Mutations in a minibinder against NifX

The target was the bacterial nitrogen fixation protein NifX: MKIAFATTDGAMVDEHFGRAGMFSVYEMTGEDYRFVETRRFAEGRDTAVEETKGMGRSHDELVESKVARLADCKIIYLTEIGGPSAARLVKKGVMPIKVKEVVSIEESLQRLLETIKKSPPPWLRKAINSD

The starting minibinder, 71 residues long, was: HRRLRRTYRAIARVNDLYQWLVLHGPGAVLGRPVAERDREAAIDRVEARLMRQFRRLIRRLDRLKREIAAQ

Modelled complex:
């Protein structure tokens, strides 16, 4: 399964979903994980400028595009996410995980792998075992 | 729209509970300790409840969007 991390530096989970210009993507199995790629988004720093210009429809289109380009992921780690974006992700079978503090991507991956090896919830169990 | 915003917030709360289940186990969601022998069954029951809530809220969201579009 694929896992995305909202990050500015490729090491820490440190960005809001809407403002994130970059996501690090990993592939996780029941045994291991590996880095796949970095996905970049133009709306990271420019989203606030568009909102101040009153372009609400343009903002919705940017969010929809970001959601669509991450819809192959099962989990997305981030610091914050708005209700509409969270609902869009959940409808696509993607679980946002909000971290309360800036945390390491590597530590997050290790803890998630431990959960999956021990007693994964059925939805994650299915995601790991899908053929 | 007020009903849409309430539904979005409800989905976010259920998502918070699901992430607590994943990150901290069923005891964090239930607000009480869960014995290790009961852990797997508790995970399955909590997840089933949360998934029912997600499905209900997503159906409500879709219904509200259709009602608004019909106006």
């Amino acid at each position: 399964m694929k896992i995305a991390f909202a990050t500015t530096d490729g090491a820490m989970v440190d960005e809001h979903f809407g403002r994130a210009g970059m996501f690090s993507v990993y592939e996780m199995t029941g045994e291991d994980y590996r880095f796949v790629e970095t996905r970049r988004f133009a709306e990271g720093r420019d989203t606030a400028v568009e909102e101040t210009k009153g372009m609400g429809r343009s903002h919705d289109e940017l969010v929809e595009s970001k959601v669509a380009r991450l819809a192959d992921c099962k989990i997305i780690y981030l610091t914050e996410i708005g209700g509409p974006s969270a609902a869009r992700l959940v409808k696509k079978g993607v679980m946002p995980i909000k971290v309360k503090e800036v945390v390491s991507i590597e530590e997050s991956l290790q803890r998630l792998l431990e959960t999956i090896k021990k007693s994964p919830p059925p939805w994650l169990r299915k995601a790991i075992n899908s053929d | 729209h007020r009903r849409l915003r309430r539904t979005y917030r409800a989905i976010a709360r259920v998502n918070d509970l699901y992430q607590w289940l994943v990150l901290h186990g069923p005891g964090a969601v239930l607000g009480r300790p869960v014995a290790e022998r009961d852990r797997e069954a508790a995970i399955d029951r909590v997840e089933a409840r949360l998934m029912r809530q997600f499905r209900r809220l997503i159906r409500r969201l879709d219904r509200l969007k259709r009602e608004i579009a019909a106006q």

All structures and binding effects described here were predicted by computation, and none was measured.

The first mutation, L21Q, replaced a leucine in the binder's first helix that rested on target P121. This variant was predicted to be a weaker binder than the starting design, which remained the baseline. It could not be placed reliably on the target; a polar amide probably suited the proline ring less well than leucine did.

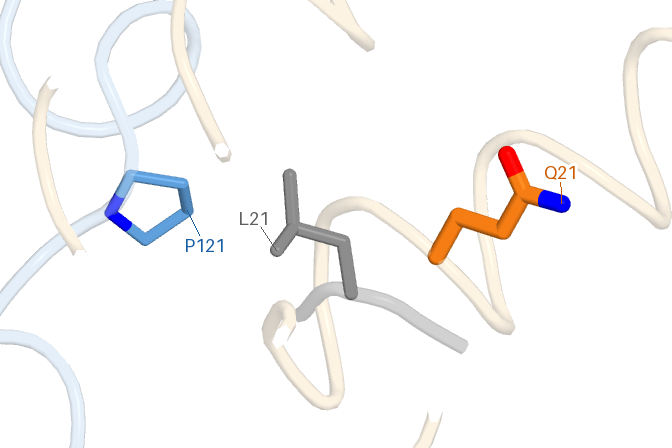
L21Q beside target P121, with the old side chain gray, the new one orange and the target residue blue. Each close-up shows one of several predicted models, with close polar atoms joined by dashes; the text follows the consensus of the predictions, so the two can differ.

Y8R exchanged a first-helix tyrosine that lay against target G83, P84 and A87. The variant bound far worse in the prediction and had no dependable binding orientation. Those small residues likely offer a shallow helical surface that a flat ring covers better than a flexible, charged chain.

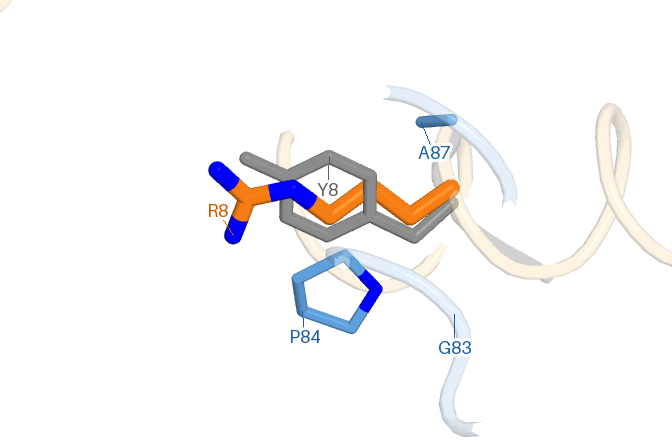
Y8R superimposed on the baseline pose, with target G83, P84 and A87.

In the binder's third helix, E47N altered a glutamate that touched target P121, P122 and W123 and hydrogen-bonded to the W123 backbone. One would expect this variant to bind much more weakly than the baseline. Its placement was uncertain, but a target helix begins at P122, and a neutral amide may be a poor substitute for a carboxylate near the exposed backbone NH groups there.

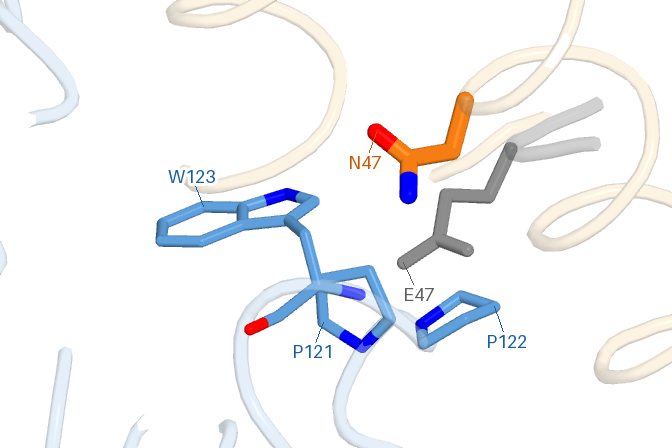
E47N with target P121, P122 and W123.

R39K changed a third-helix arginine that sat near the similarly charged target K118. The mutation decreased the predicted affinity and left the complex poorly defined. Lysine keeps the positive charge and would not remove any repulsion, but the contacts did not explain why it was worse.

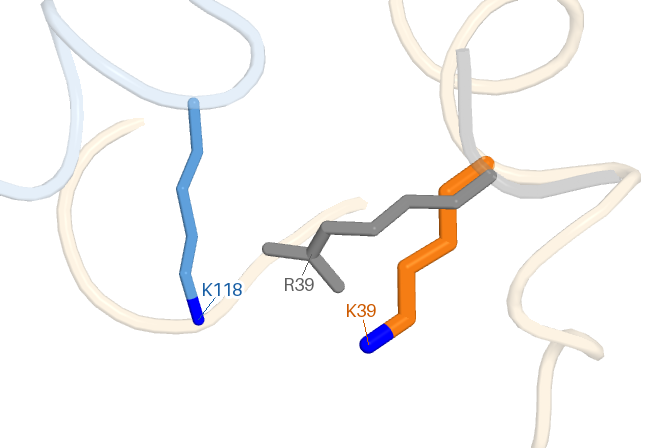
R39K near target K118.

V22F put an aromatic ring in place of a first-helix valine that contacted target L124. From the modelling, it seemed to bind far less strongly than the baseline. No trustworthy arrangement emerged, perhaps because the broad, rigid ring could not fit the space available.

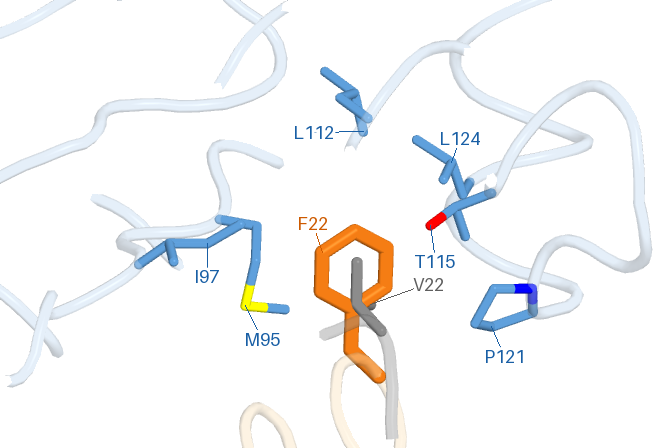
V22F among target M95, I97, L112, T115, P121 and L124.

E47D shortened the binder glutamate lying against target P121, P122 and W123 by one methylene. This was predicted to help binding, and the variant became the baseline. D47 kept the P122 contact and the hydrogen bond to the W123 backbone, while binder I11 picked up target V90. Since the similarly sized asparagine had done badly, the charge probably mattered, with the shorter acid presenting it more neatly to the start of the target helix.

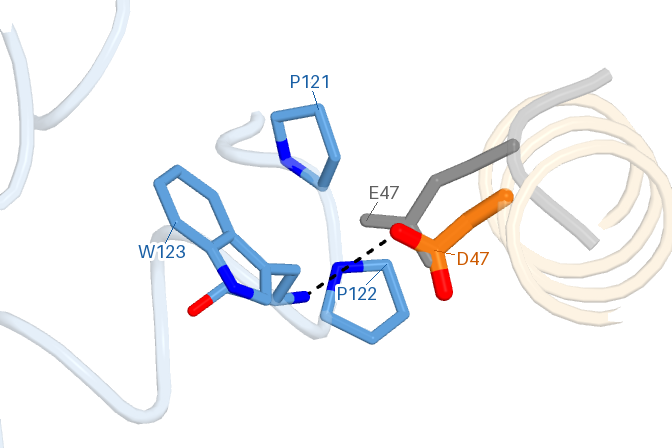
E47D with target P121, P122 and W123.

V22R replaced the binder valine that, in this baseline, leaned on target M95. The variant was computed to be a much weaker binder, with no convincing position on the target. The surroundings are largely nonpolar, so burying a long, charged side chain was presumably costly.

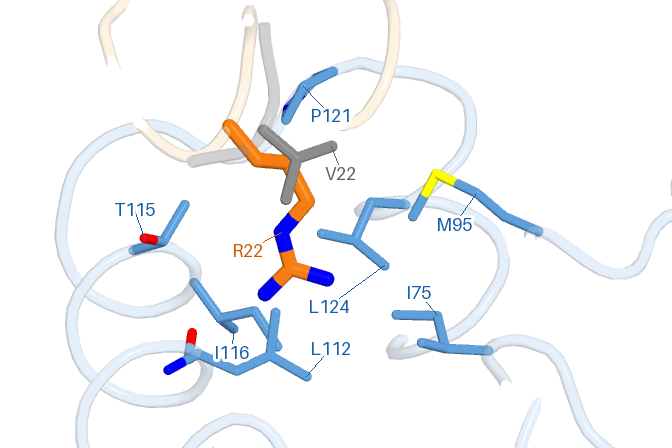
V22R superimposed on the baseline pose, with target I75, M95, L112, T115, I116, P121 and L124.

D44A removed a third-helix carboxylate that met target P122 and formed a salt bridge with R125. The variant bound about as well in the prediction and was not retained. Alanine only grazed P122, suggesting that the lost salt bridge had added little, as is common for ion pairs exposed to water.

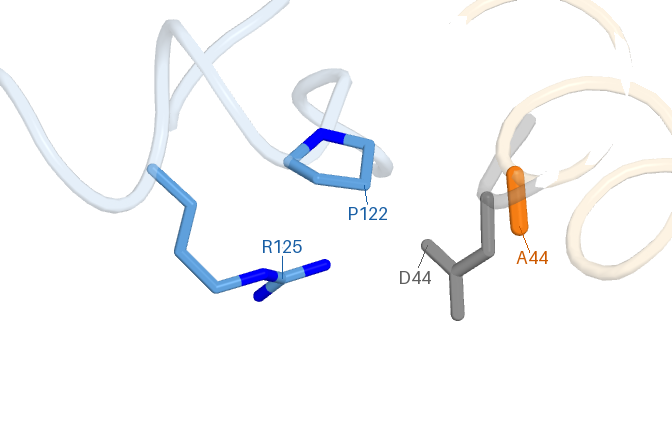
D44A with target P122 and R125.

D47V swapped out the binder aspartate that touched target P122 and hydrogen-bonded to the W123 backbone. One would expect this variant to bind far more weakly than the baseline. Its contacts could not be assigned reliably, but valine's side chain has neither a charge nor a hydrogen-bond acceptor, which strengthened the case for an acid here.

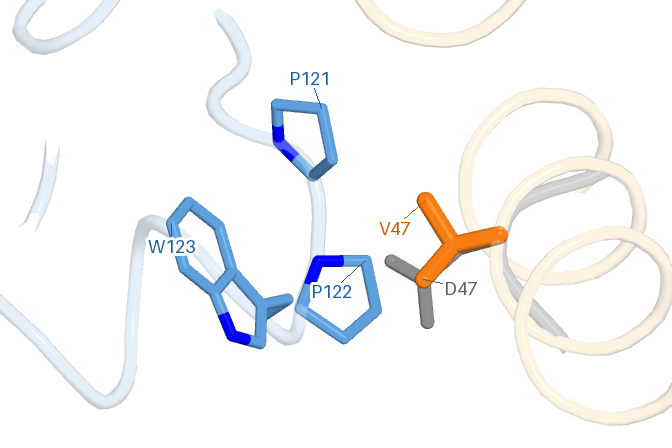
D47V superimposed on the baseline pose, with target P121, P122 and W123.

Q19Y changed a first-helix glutamine that lay along a target strand, contacting I97 and hydrogen-bonding to the K98 backbone. The change sharply decreased the computed affinity, and the binder found no well-defined seat. The bulky ring may have held the helix away from the strand.

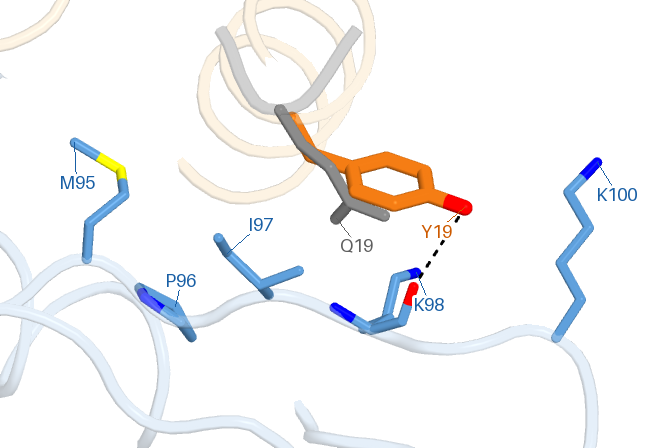
Q19Y with target M95, P96, I97, K98 and K100.

I43F enlarged a third-helix isoleucine that sat against the target loop at S119 and P121. In the prediction it seemed to bind much less strongly than the baseline. The geometry was unresolved, though this proline-rich loop plausibly had too little give to accommodate a phenyl ring.

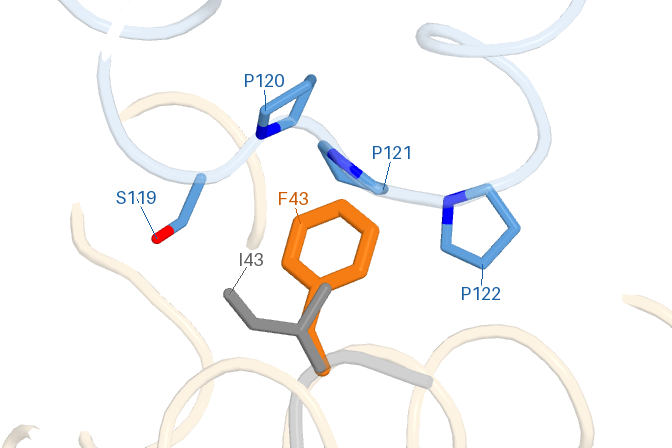
I43F superimposed on the baseline pose, with target S119, P120, P121 and P122.

I11F made the same substitution in the first helix, where the isoleucine touched target A87 and V90. It appeared neutral for predicted binding, and the baseline stood. F11 added target A86, and binder F54 reached M95, but binder Y8, L21 and V22 lost their respective contacts with A87, P121 and M95. The gains and losses may have cancelled.

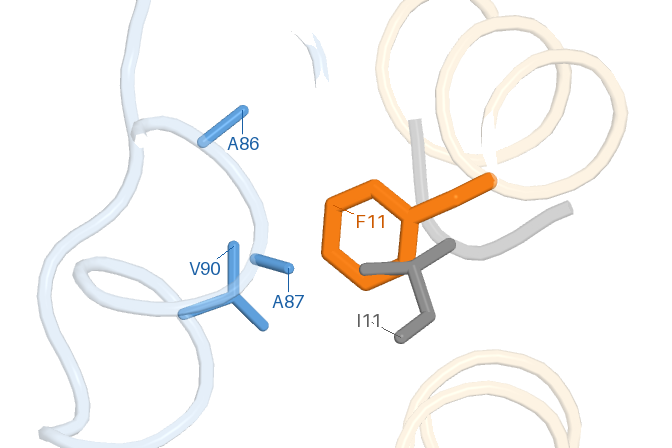
I11F with target A86, A87 and V90.

V22L added a carbon to the binder valine next to target M95. This variant was predicted to be a far stronger binder, making E47D+V22L the baseline. L22 lay against target P121, and its backbone hydrogen-bonded to T115. Binder D47 gained P121 and F54 gained M95, while I11 lost V90 and L21 lost P121. Leucine probably supplied nonpolar reach that valine lacked, without phenylalanine's rigid bulk or arginine's charge.

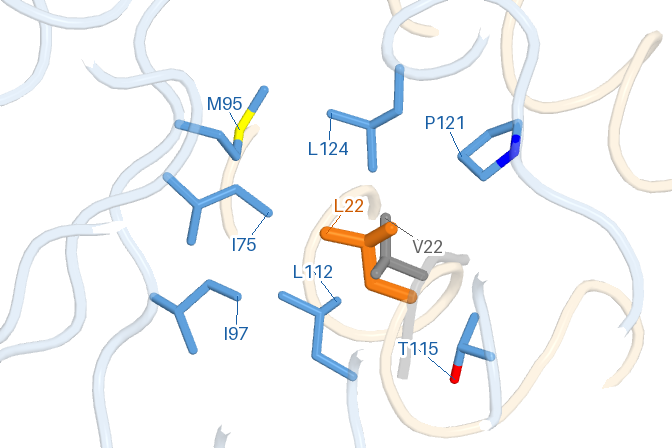
V22L among target I75, M95, I97, L112, T115, P121 and L124.

D62E lengthened an aspartate late in the third helix that formed a salt bridge with target K91. The modelled variant bound about as well and was not carried forward. Glutamate preserved the bridge and added some packing against K91, so the flexible lysine could apparently pair with either acid.

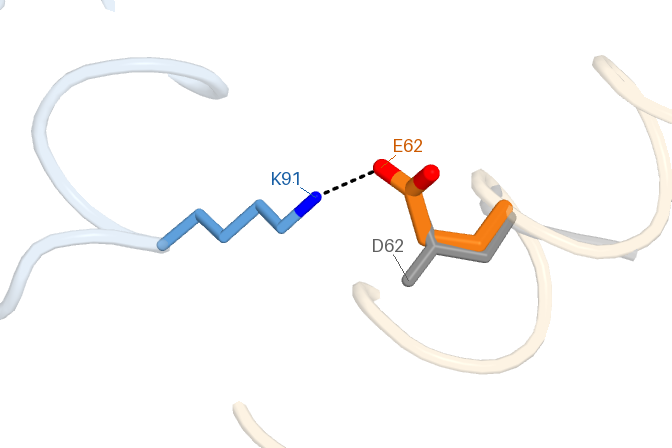
D62E with target K91.

Y18F removed the hydroxyl from a first-helix tyrosine nestled against target M95 and W123. One would expect this variant to bind much more weakly than the baseline. The ring kept both partners, and binder L22 gained target L112, but the L22 hydrogen bond to T115 disappeared, as did the packing of binder Q19 on K98 and D47 on P121. The hydroxyl may have helped seat the interface, although its own contacts did not explain so large a loss.

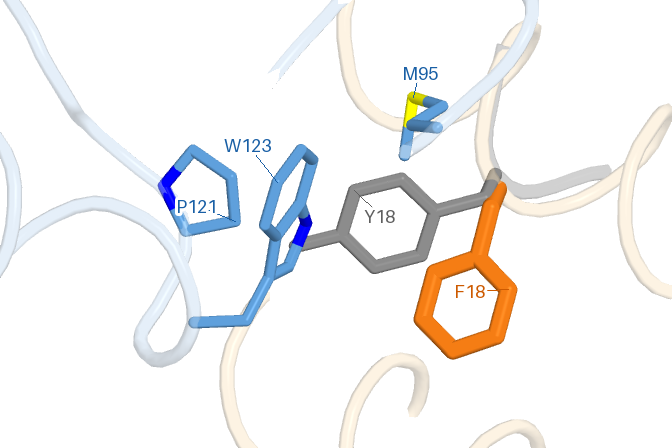
Y18F with target M95, P121 and W123.

Q19S trimmed the binder glutamine that now touched target I97 and K98 and hydrogen-bonded to the K98 backbone. The mutation increased the predicted affinity and joined the baseline. Serine maintained those interactions, while binder L22 gained target I97 and L112, and binder L23 gained V99. Binder Y8 let go of A87, and L22 lost its hydrogen bond to T115. Taken with the tyrosine result, this suggested that a small polar residue let the helix settle closer to the strand.

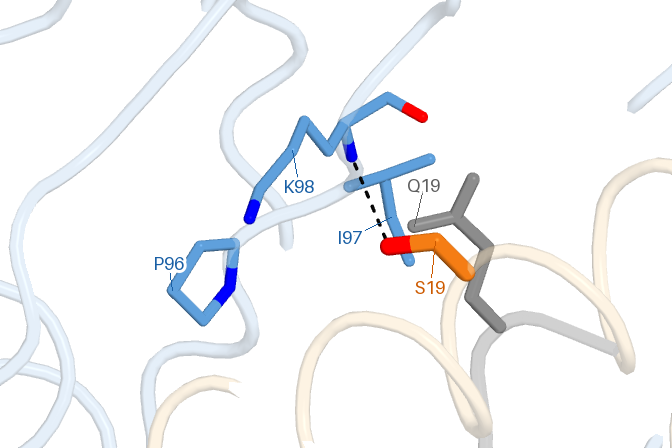
Q19S with target P96, I97 and K98.

I11F was then tried in this new background, where the binder isoleucine contacted only target A87. The variant seemed, by prediction, to bind about as strongly as the baseline and was not kept. The ring again spanned target A86, A87 and V90, this time without losses elsewhere, so covering more of this patch apparently brought little benefit.

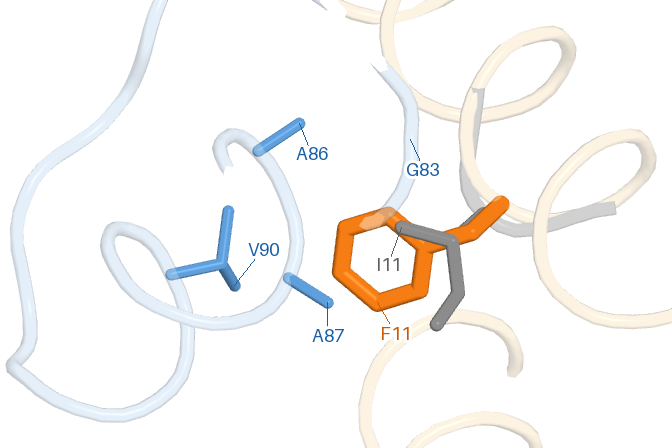
I11F with target G83, A86, A87 and V90.

F54T replaced a third-helix phenylalanine that bridged target V90 and M95. This was predicted to hurt binding. Threonine merely brushed V90, and the contacts shifted elsewhere: binder L21 regained target P121, L22 traded P121 for W123, and D44 lost both P122 and its salt bridge to R125. The large nonpolar side chain probably helped brace the third helix against the target.

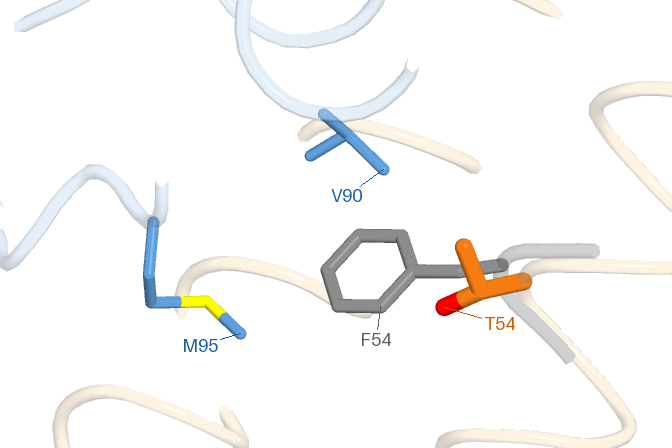
F54T with target V90 and M95.

L61I changed the branching of a third-helix leucine that only skimmed target A87. The variant was no different from the baseline in predicted binding and was not adopted. Isoleucine stayed just as peripheral, although binder Y8 recovered its A87 contact. The position was likely too marginal for so conservative a swap to matter.

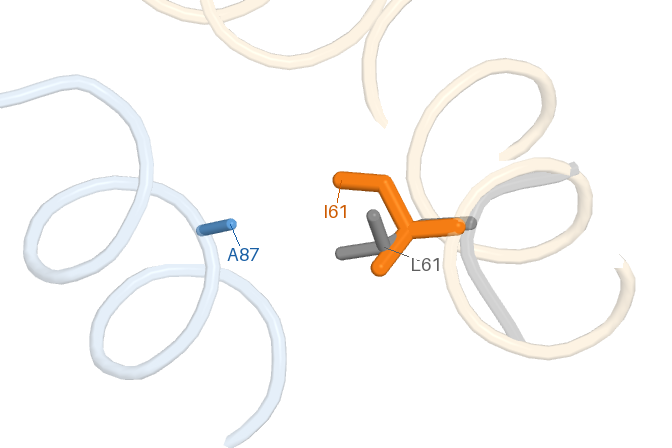
L61I near target A87.

The best design overall was Q19S+V22L+E47D, predicted to bind far better than the start and modelled with a confident interface. Its sequence was: HRRLRRTYRAIARVNDLYSWLLLHGPGAVLGRPVAERDREAAIDRVDARLMRQFRRLIRRLDRLKREIAAQ

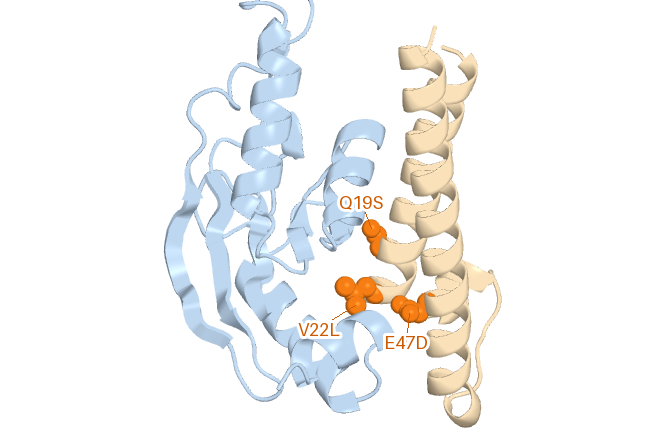
The final complex, with the target pale blue, the binder pale orange and the side chains that differ from the start shown as orange spheres.

Taken together, the predictions favored a binder whose first helix fitted closely against the target strand from M95 to V99. They preferred a small polar serine at binder position 19, bonded to the target K98 backbone, and a leucine at 22, reaching target I97, L112 and P121. They also favored keeping tyrosine, hydroxyl included, at 18 against target M95 and W123, tyrosine at 8 over G83 and P84, and leucine at 21. Binder N15 and D16 made polar contacts with target P96 and K98, respectively, but were never varied.

On the binder's third helix, the predictions favored an acid at 47, preferably aspartate, beside target P121 and P122, along with isoleucine at 43, phenylalanine at 54 and, for unclear reasons, arginine over lysine at 39. Positions 11, 44, 61 and 62 tolerated the substitutions tried. The changes to avoid, on this computed evidence, were aromatic bulk at 19, 22 or 43, arginine at 8 or 22, polar replacements at 21 or 54, and loss of the hydroxyl at 18 or the negative charge at 47.